# Designing a minibinder against a Lactobacillaceae DUF3737 protein

A tryptophan, set between tyrosines and close to lysine and arginine side chains, is the landmark of this site, a surface of loops on a DUF3737 family protein from Lactobacillaceae. Facing it is a helical minibinder of 86 residues. All structures and binding effects here are computed, not measured at the bench.

Target sequence: MQIIKEKYFEGERPLYGLSDTILENITFGEGESPLKETQSLEIKSTIFKYKYPLWYSNNIKVADSTFETMSRSGIWYTNNISIKNSDLQAPKLFRRCKHISLDHVFFSNAEETMWTCEDVKIKNAEINGDYFGKDSLDTYGSRENCIFVSKISRNSSIR

Starting binder: GMKEIKKLAKEMKKLIDEIKKAIKKGDIKGIKKKGKILKKLTKKSLKLLEKYNLLRNDDDLVEVVVDSVFQTKLAEFVIKKAEAAQ

Predicted starting complex, target first:
């Protein structure tokens, strides 16, 4: 397994198609679509600053990382992803994903997030935003120690 | 081809912005009218996107087209909730 450490990437589709790699202390700066079409990655202490991270990817582990406010519409069509001890600050994350595991995650803007996803397990999370979890088959399948904050909380999901 | 789908994507992006504004204002008639148009354009765009295998090549275009599927569903949800409250 390859290791890439302490790097800064910019531009369109940095590290496109990367596989079997550990990424540690990476920053994906201005650009778009970092880590598109990747497989079998372990990502640690990494910052995603701009749009469309991790599209069409598979078998992804993320820890101690930040998806900053401009990393909107990330993690689309990605399967088998776990995210731990991380801040998710951007809207429209997670669409058409299968097998998602979130643990100790903070969503500061979960607007229109987690749409049309299957097998979603979330624990130890705070989720702030409107329209979280629409059309997700297993959004309620496993939710433990989670706080949901919404301005339109007419359909609070865990009650 | 490509020129046609980019023209549709621009139209769809504009409609999405207008629908979001209408949702914030509670303008149910506007949401319904624009939502029907968006649904039609979305269906056409998805066919073109698949025909020209564009999912790999223009991520801004894909983001607009894919998001419009969800925005159509959101608009329908908002209309149903508003009509049920009558």
């Amino acid at each position: 397994m390859q290791i890439i450490k302490e790097k800064y990437f910019e531009g369109e589709r940095p590290l496109y198609g990367l596989s079997d790699t550990i990424l540690e202390n990476i920053t994906f700066g201005e650009g778009e679509s970092p880590l598109k079409e990747t497989q079998s990655l372990e990502i640690k202490s990494t910052i995603f600053k701009y749009k469309y991270p991790l599209w069409y990817s598979n078998n992804i582990k993320v820890a101690d990382s930040t998806f900053e406010t401009m990393s909107r519409s990330g993690i689309w069509y990605t399967n088998n992803i776990s995210i731990k001890n991380s801040d998710l600050q951007a809207p429209k994350l997670f669409r058409r994903c299968k097998h998602i595991s979130l643990d100790h995650v903070f969503f500061s803007n979960a607007e229109e997030t987690m749409w049309t996803c299957e097998d979603v397990k979330i624990k130890n999370a705070e989720i702030n935003g409107d329209y979280f979890g629409k059309d997700s088959l297993d959004t309620y399948g496993s939710r433990e120690n989670c706080i949901f904050v919404s301005k339109i909380s007419r359909n609070s999901s865990i009650r | 081809g490509m020129k046609e789908i980019k023209k549709l994507a621009k139209e769809m992006k504009k409609l999405i912005d207008e629908i979001k504004k209408a949702i914030k204002k509670g303008d149910i008639k506007g949401i319904k009218k624009k939502g029907k148009i968006l649904k039609k354009l979305t269906k056409k765009s998805l066919k073109l996107l698949e025909k020209y295998n564009l999912l790999r090549n223009d991520d801004d275009l894909v983001e607009v087209v894919v998001d419009s599927v969800f925005q159509t569903k959101l608009a329908e949800f908002v209309i149903k909730k508003a009509e049920a409250a009558q």

The binder's third helix lies along the site. Its Asp59, Asp60, Glu63 and Asp67 meet the basic residues around target Trp55 and Trp76, while its Phe70 and Leu74 rest on target Trp115. Below, replaced residues always belong to the binder, and their contact partners to the target.

## Round 1

We begin with aspartate 59 to phenylalanine and phenylalanine 77 to tryptophan. Asp59 forms salt bridges with Arg13 and Lys36 and a hydrogen bond with Ser33; Phe77 leans on Lys134.

Predicted affinity is much lower, so the starting design remains the current lead. Trp77 adds Ile158, and Phe59 still lies against Tyr52 and Trp55, but a phenyl ring cannot pair with charges, which is probably the main cost.

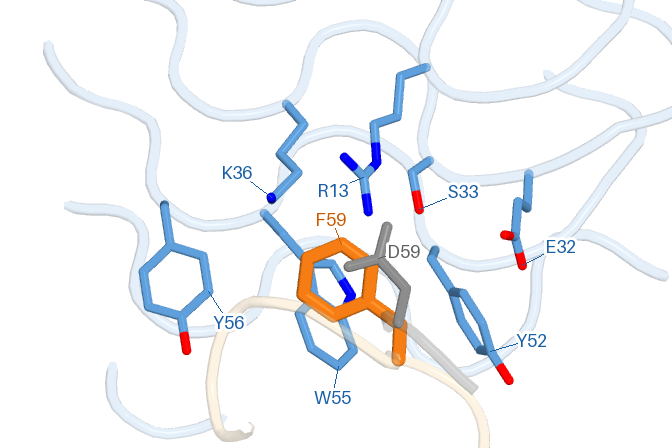
Aspartate 59 (gray) to phenylalanine (orange), with target residues including Arg13, Lys36 and Trp55 in blue. Dashes in these pictures mark polar contacts in a single prediction; the text counts only contacts that most of the models share.

## Round 2

Next come leucine 74 to lysine and lysine 81 to glutamate. Leu74 sits on Trp115 and Tyr131, while Lys81 grazes Arg154 and Asn155.

The modelled interface improves, and both replacements are kept. Lys74 preserves the aromatic contacts and pairs with Glu112, which binder Lys20 releases; Glu81 has no steady partner. Lysine may help by offering both a hydrocarbon stem and a charged tip.

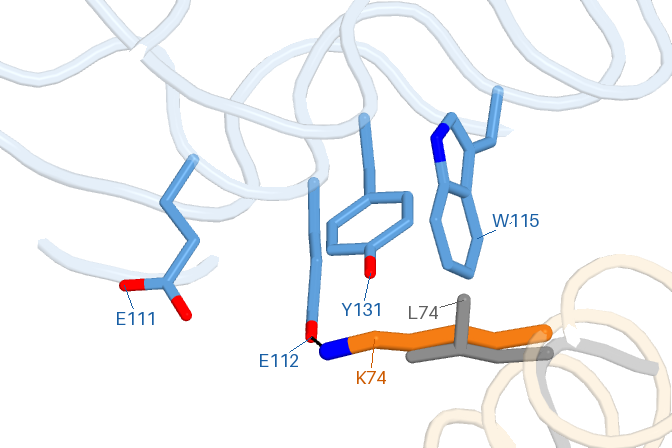
Leucine 74 to lysine, beside target Glu112, Trp115 and Tyr131.

## Round 3

This round combines phenylalanine 70 to isoleucine with lysine 74 to phenylalanine. Phe70 touches Arg95, Arg96, Trp115 and Thr116; Lys74 reaches Glu112, Trp115 and Tyr131.

The pair scores far below the current lead and is dropped. Ile70 retains only Arg95 and Trp115, Phe74 trades Glu112 for Lys134, and binder Lys73 loses its bridge to Asp135. Beta-branched isoleucine may fit this helical position poorly, though neither replacement is tested alone.

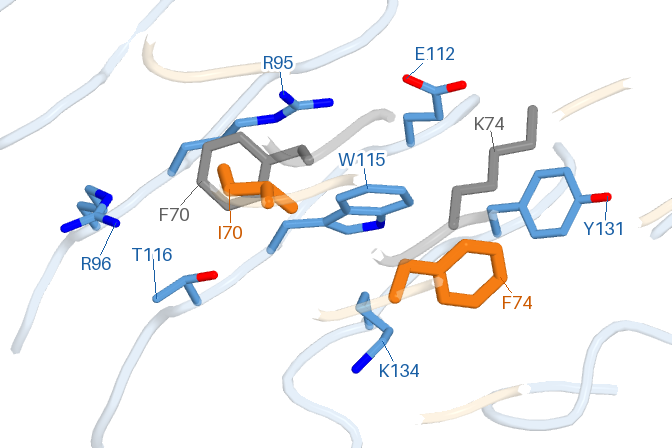
Phenylalanine 70 to isoleucine and lysine 74 to phenylalanine, around target Arg95, Trp115 and Tyr131.

## Round 4

Valine 62 to glutamate now accompanies lysine 74 to phenylalanine. Val62 rests on Trp55, and Lys74 again starts beside Glu112, Trp115 and Tyr131.

The predicted effect is positive, making this the current lead. Glu62 keeps Trp55 while gaining a bridge to Lys36 and a hydrogen bond to Tyr56. Phe74 lies against Trp115, Tyr131 and Lys134, and binder Lys20 recovers Glu112. Either the added polar contacts or the aromatic packing could be responsible.

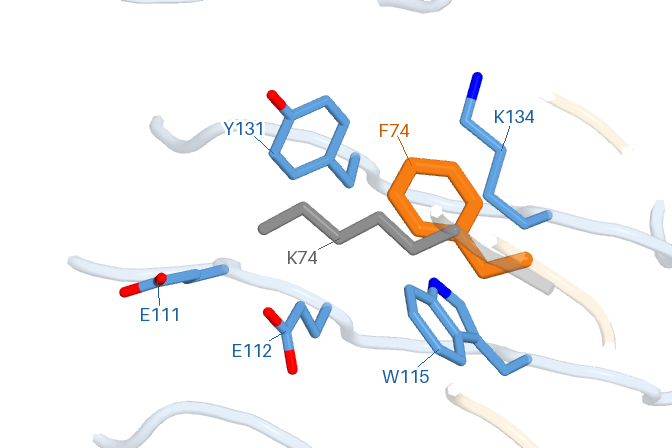
Lysine 74 to phenylalanine, with target Glu112, Trp115, Tyr131 and Lys134.

## Round 5

The replacements are glutamate 63 to isoleucine, phenylalanine 70 to methionine and phenylalanine 74 to valine. Glu63 lies among Tyr52, Trp55 and Trp76, bonding to Ser73 and Lys92; both phenylalanines contact Trp115.

The set is predicted to be severely damaging and is discarded. The binder cannot be placed reliably, leaving no contacts to interpret, although losing the Glu63 carboxylate is a plausible contributor.

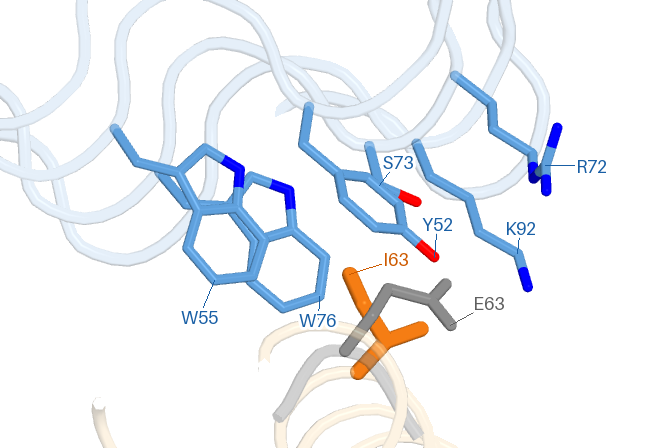
Glutamate 63 to isoleucine, with target Tyr52, Ser73, Trp76 and Lys92.

## Round 6

Here we have glutamate 50 to lysine and phenylalanine 70 to alanine. Glu50, on the second helix, has no lasting target contact; Phe70 spans Arg95, Arg96, Trp115 and Thr116.

Predicted affinity is higher, and both carry forward. Ala70 touches only Trp115 and Lys50 finds no partner, so the contacts do not explain the gain. Alanine's small size and liking for helices might suit this spot better than isoleucine did, but Lys50 could also contribute.

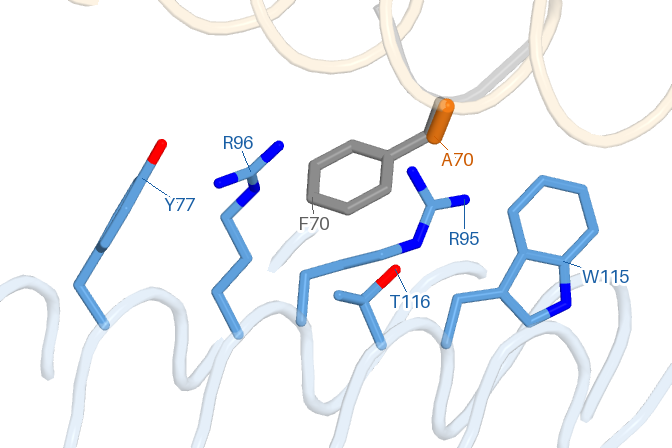
Phenylalanine 70 to alanine, facing target Arg95, Arg96 and Trp115.

## Round 7

Asparagine 57 to lysine, glutamate 63 to arginine and glutamate 81 to methionine arrive together. Asn57 brushes Arg13, Glu63 now bridges Arg72 and Lys92, and Glu81 skims Ser157.

The modelled interface deteriorates sharply, and the current lead stands. The binder docks differently, with Met81 on His104 and Asn124 and neither Lys57 nor Arg63 engaged. The basic residues that held Glu63 probably repel arginine.

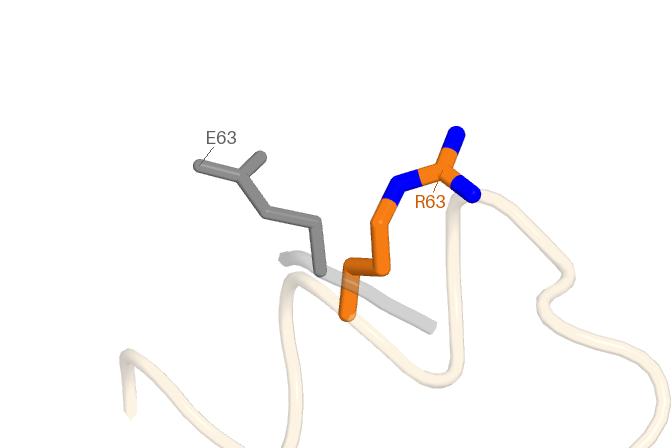
Glutamate 63 to arginine, with the old binder laid onto the new pose and no target residue near enough to draw.

## Round 8

Valine 66 to proline is paired with valine 69 to phenylalanine. Val66 nestles against Trp76 and Tyr77; Val69 only just reaches Arg96.

The predicted effect is strongly negative, and neither is kept. Pro66 scarcely meets Tyr77, Phe69 has no steady partner, and contacts with Asp135 and Ile158 vanish farther along. Proline lacks a backbone amide hydrogen and likely distorts the helix.

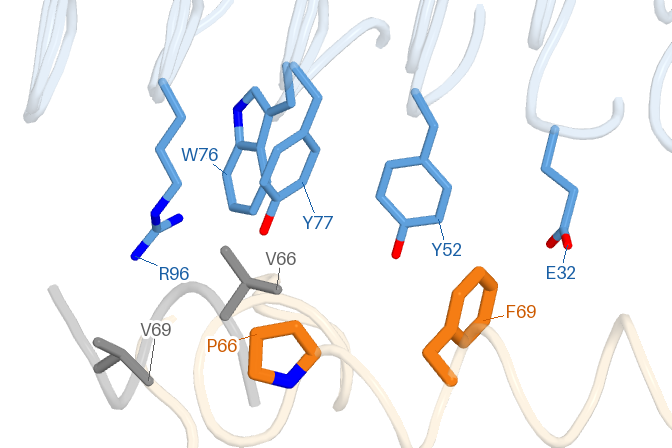
Valine 66 to proline and valine 69 to phenylalanine, near target Trp76, Tyr77 and Arg96.

## Round 9

Now come aspartate 59 to glutamate and glutamate 62 to leucine. Asp59 engages Arg13, Ser33 and Lys36; Glu62 lies on Trp55 and hydrogen-bonds to Tyr56.

This variant scores below the current lead and is set aside. Glu59 keeps the salt bridges but loses the Ser33 hydrogen bond and approaches Glu12 as well as Glu32. Leu62 preserves packing without bonding to Tyr56. Lost hydrogen bonds and added repulsion may both matter.

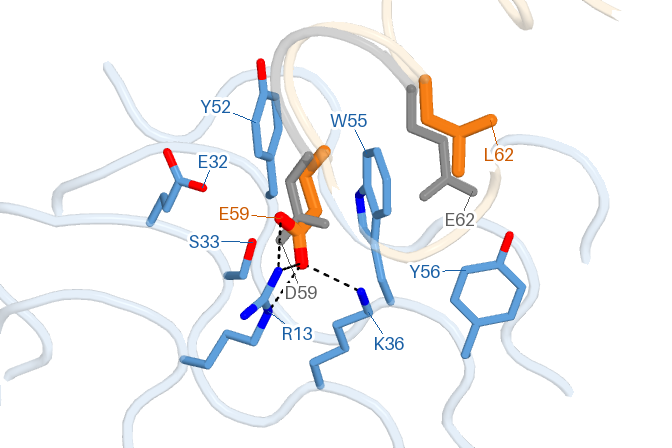
Aspartate 59 to glutamate and glutamate 62 to leucine, with target Arg13, Ser33, Lys36 and Tyr56.

## Round 10

The next pair is glutamate 62 to glycine and glutamine 71 to asparagine. Glu62 contacts Trp55 and Tyr56; Gln71 hydrogen-bonds to Glu112 and touches Trp115.

Predicted affinity is far lower, so neither stays. Both shortened residues make only glancing contacts. Insufficient reach is the likely problem, and glycine may also loosen the helix.

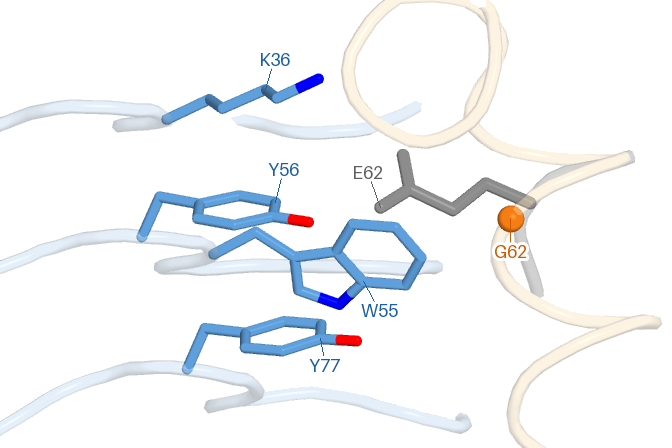
Glutamate 62 to glycine, beside target Lys36, Trp55 and Tyr56.

## Round 11

Alanine 22 to leucine comes with glutamine 71 to phenylalanine. Ala22, on the first helix, has no steady partner; Gln71 meets Glu112 and Trp115.

The combination is predicted to be damaging and is dropped. Leu22 stays unengaged, Phe71 keeps only Trp115, and salt bridges to Lys92 and Asp135 disappear. Position 71 seems to need a hydrogen-bonding tip.

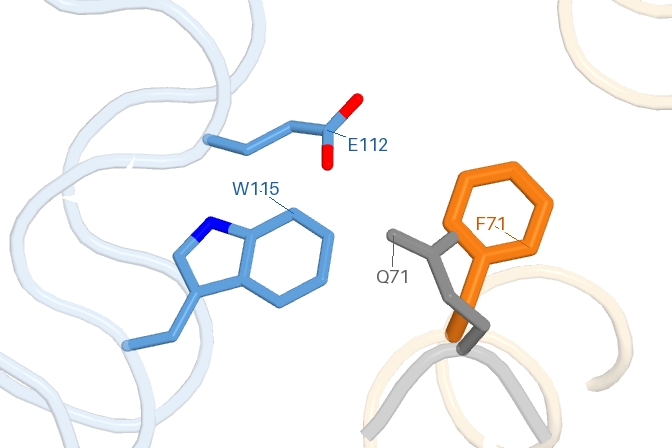
Glutamine 71 to phenylalanine, with target Glu112 and Trp115.

## Round 12

This round brings aspartate 67 to glutamate and lysine 73 to asparagine. Asp67 pairs with Lys92 and Arg95, and Lys73 with Asp135.

The modelled interface deteriorates, leaving the current lead in place. Glu67 holds Arg95 but loses Lys92, while Asn73 has no stable contact. The missing salt bridges offer the simplest explanation.

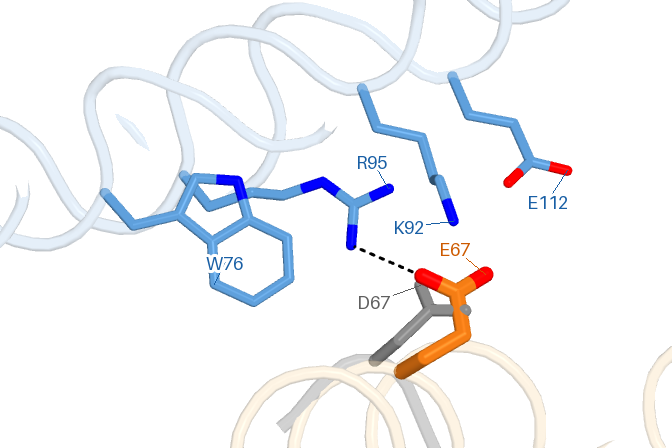
Aspartate 67 to glutamate, near target Lys92, Arg95 and Glu112.

## Round 13

Aspartate 59 to histidine is tried with valine 78 to isoleucine. Asp59 bridges Arg13 and Lys36; Val78 touches Ile158.

The result scores far below the current lead and is discarded. His59 hydrogen-bonds to Ser33 and Lys36 without forming salt bridges, and Ile78 loses Ile158. Together with round 1, this suggests that negative charge matters at position 59.

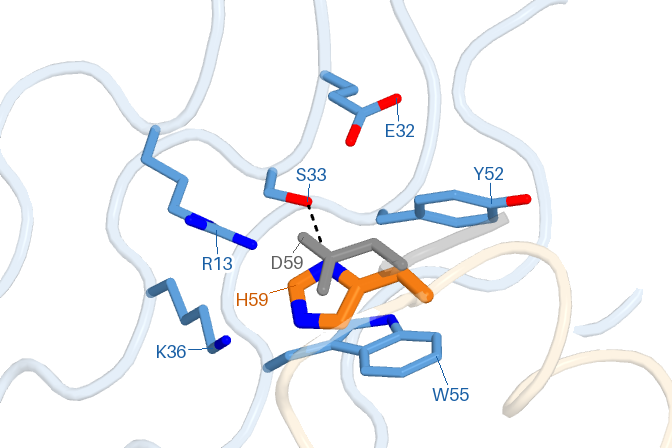
Aspartate 59 to histidine, among target Arg13, Ser33 and Lys36.

## Round 14

The replacements are glutamate 63 to aspartate and valine 69 to threonine. Glu63 extends past aromatic rings to Arg72, Ser73 and Lys92; Val69 grazes Arg96.

They are predicted to be highly damaging, and neither is retained. No dependable docking emerges, so contacts cannot tell us why. Aspartate may be too short despite its matching charge.

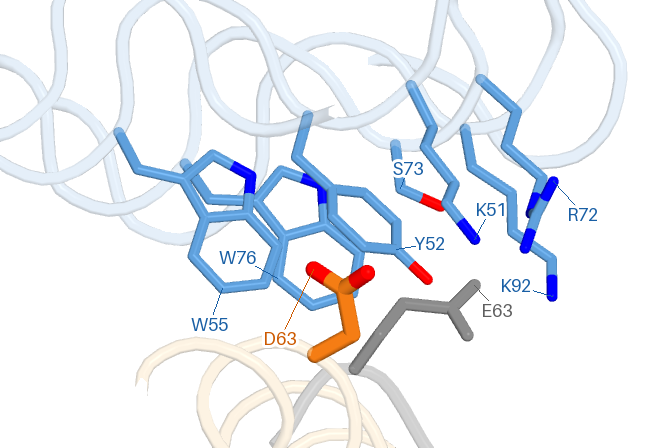
Glutamate 63 to aspartate, with the variant laid onto the earlier design's pose beside target Arg72, Ser73 and Lys92.

## Round 15

Glutamate 63 to valine joins valine 66 to isoleucine and glutamine 71 to leucine. Glu63 bonds to Arg72, Ser73 and Lys92, Val66 sits on Trp76 and Tyr77, and Gln71 reaches Glu112.

Predicted affinity is much lower, and the set is dropped. Val63 and Ile66 still meet their aromatic neighbours, but position 63 loses its polar bonds and Leu71 disengages. Nonpolar packing apparently cannot substitute for those bonds.

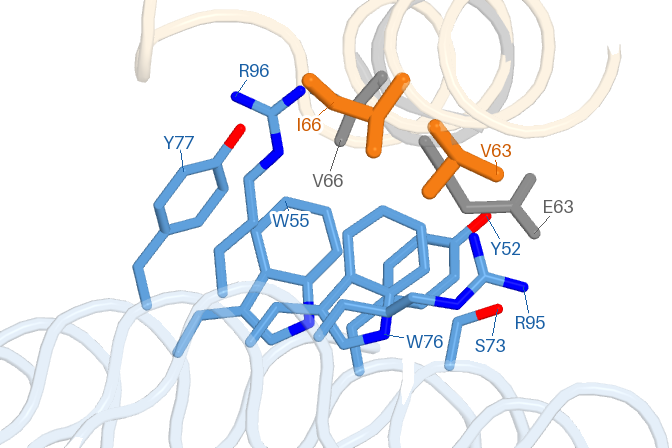
Glutamate 63 to valine and valine 66 to isoleucine, against target Tyr52, Trp55, Trp76 and Tyr77.

## Round 16

Here the replacements are aspartate 17 to lysine, alanine 22 to leucine and valine 65 to tyrosine. None of the old residues contacts the target steadily.

The set is predicted to be advantageous and is kept. The new residues make no steady contact either, although binder Val66 gains Arg96 and binder Lys20 no longer sits near the like-charged Lys92. The effect may be indirect; the contacts do not establish its source.

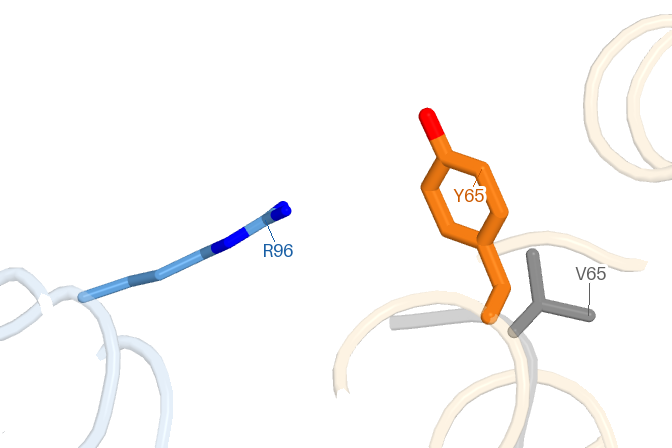
Valine 65 to tyrosine, with target Arg96.

## What the target wants

The best design is that of round 16, which scores far above the start. It has acquired Lys17, Leu22, Lys50, Glu62, Tyr65, Ala70, Phe74 and Glu81.

Final binder: GMKEIKKLAKEMKKLIKEIKKLIKKGDIKGIKKKGKILKKLTKKSLKLLKKYNLLRNDDDLEEVYVDSVAQTKFAEFVIKEAEAAQ

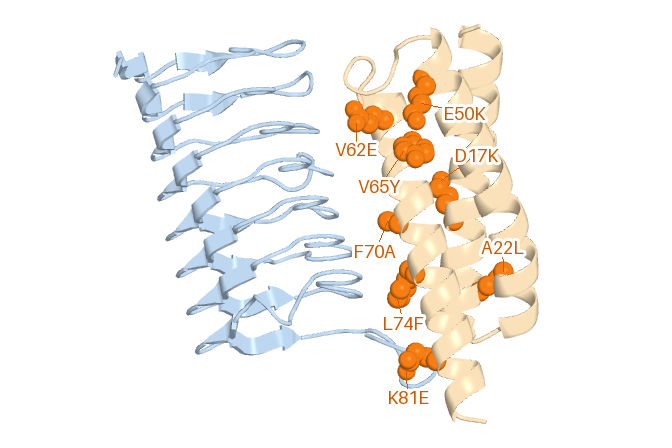
The whole final complex, with the target pale blue, the binder pale orange and side chains that differ from the start as orange spheres.

Because replacements always came in groups, individual preferences are inferences. The predictions favor a helix presenting acids of particular lengths: aspartate at 59 for target Arg13, Ser33 and Lys36; glutamate at 63 for Arg72, Ser73 and Lys92; and aspartate at 67 for Lys92 and Arg95. Glutamate at 62 suits Trp55 and Tyr56, while binder Asp60, never varied, pairs with Lys51.

Farther along, they favor valine at 66 against target Trp76 and Tyr77, alanine at 70 and phenylalanine at 74 around Trp115, glutamine at 71 for Glu112, and lysine at 73 for Asp135. They disfavor neutralizing, reversing or resizing the central acids, exchanging hydrogen bonds for hydrophobic bulk, and putting proline or glycine into the binding helix.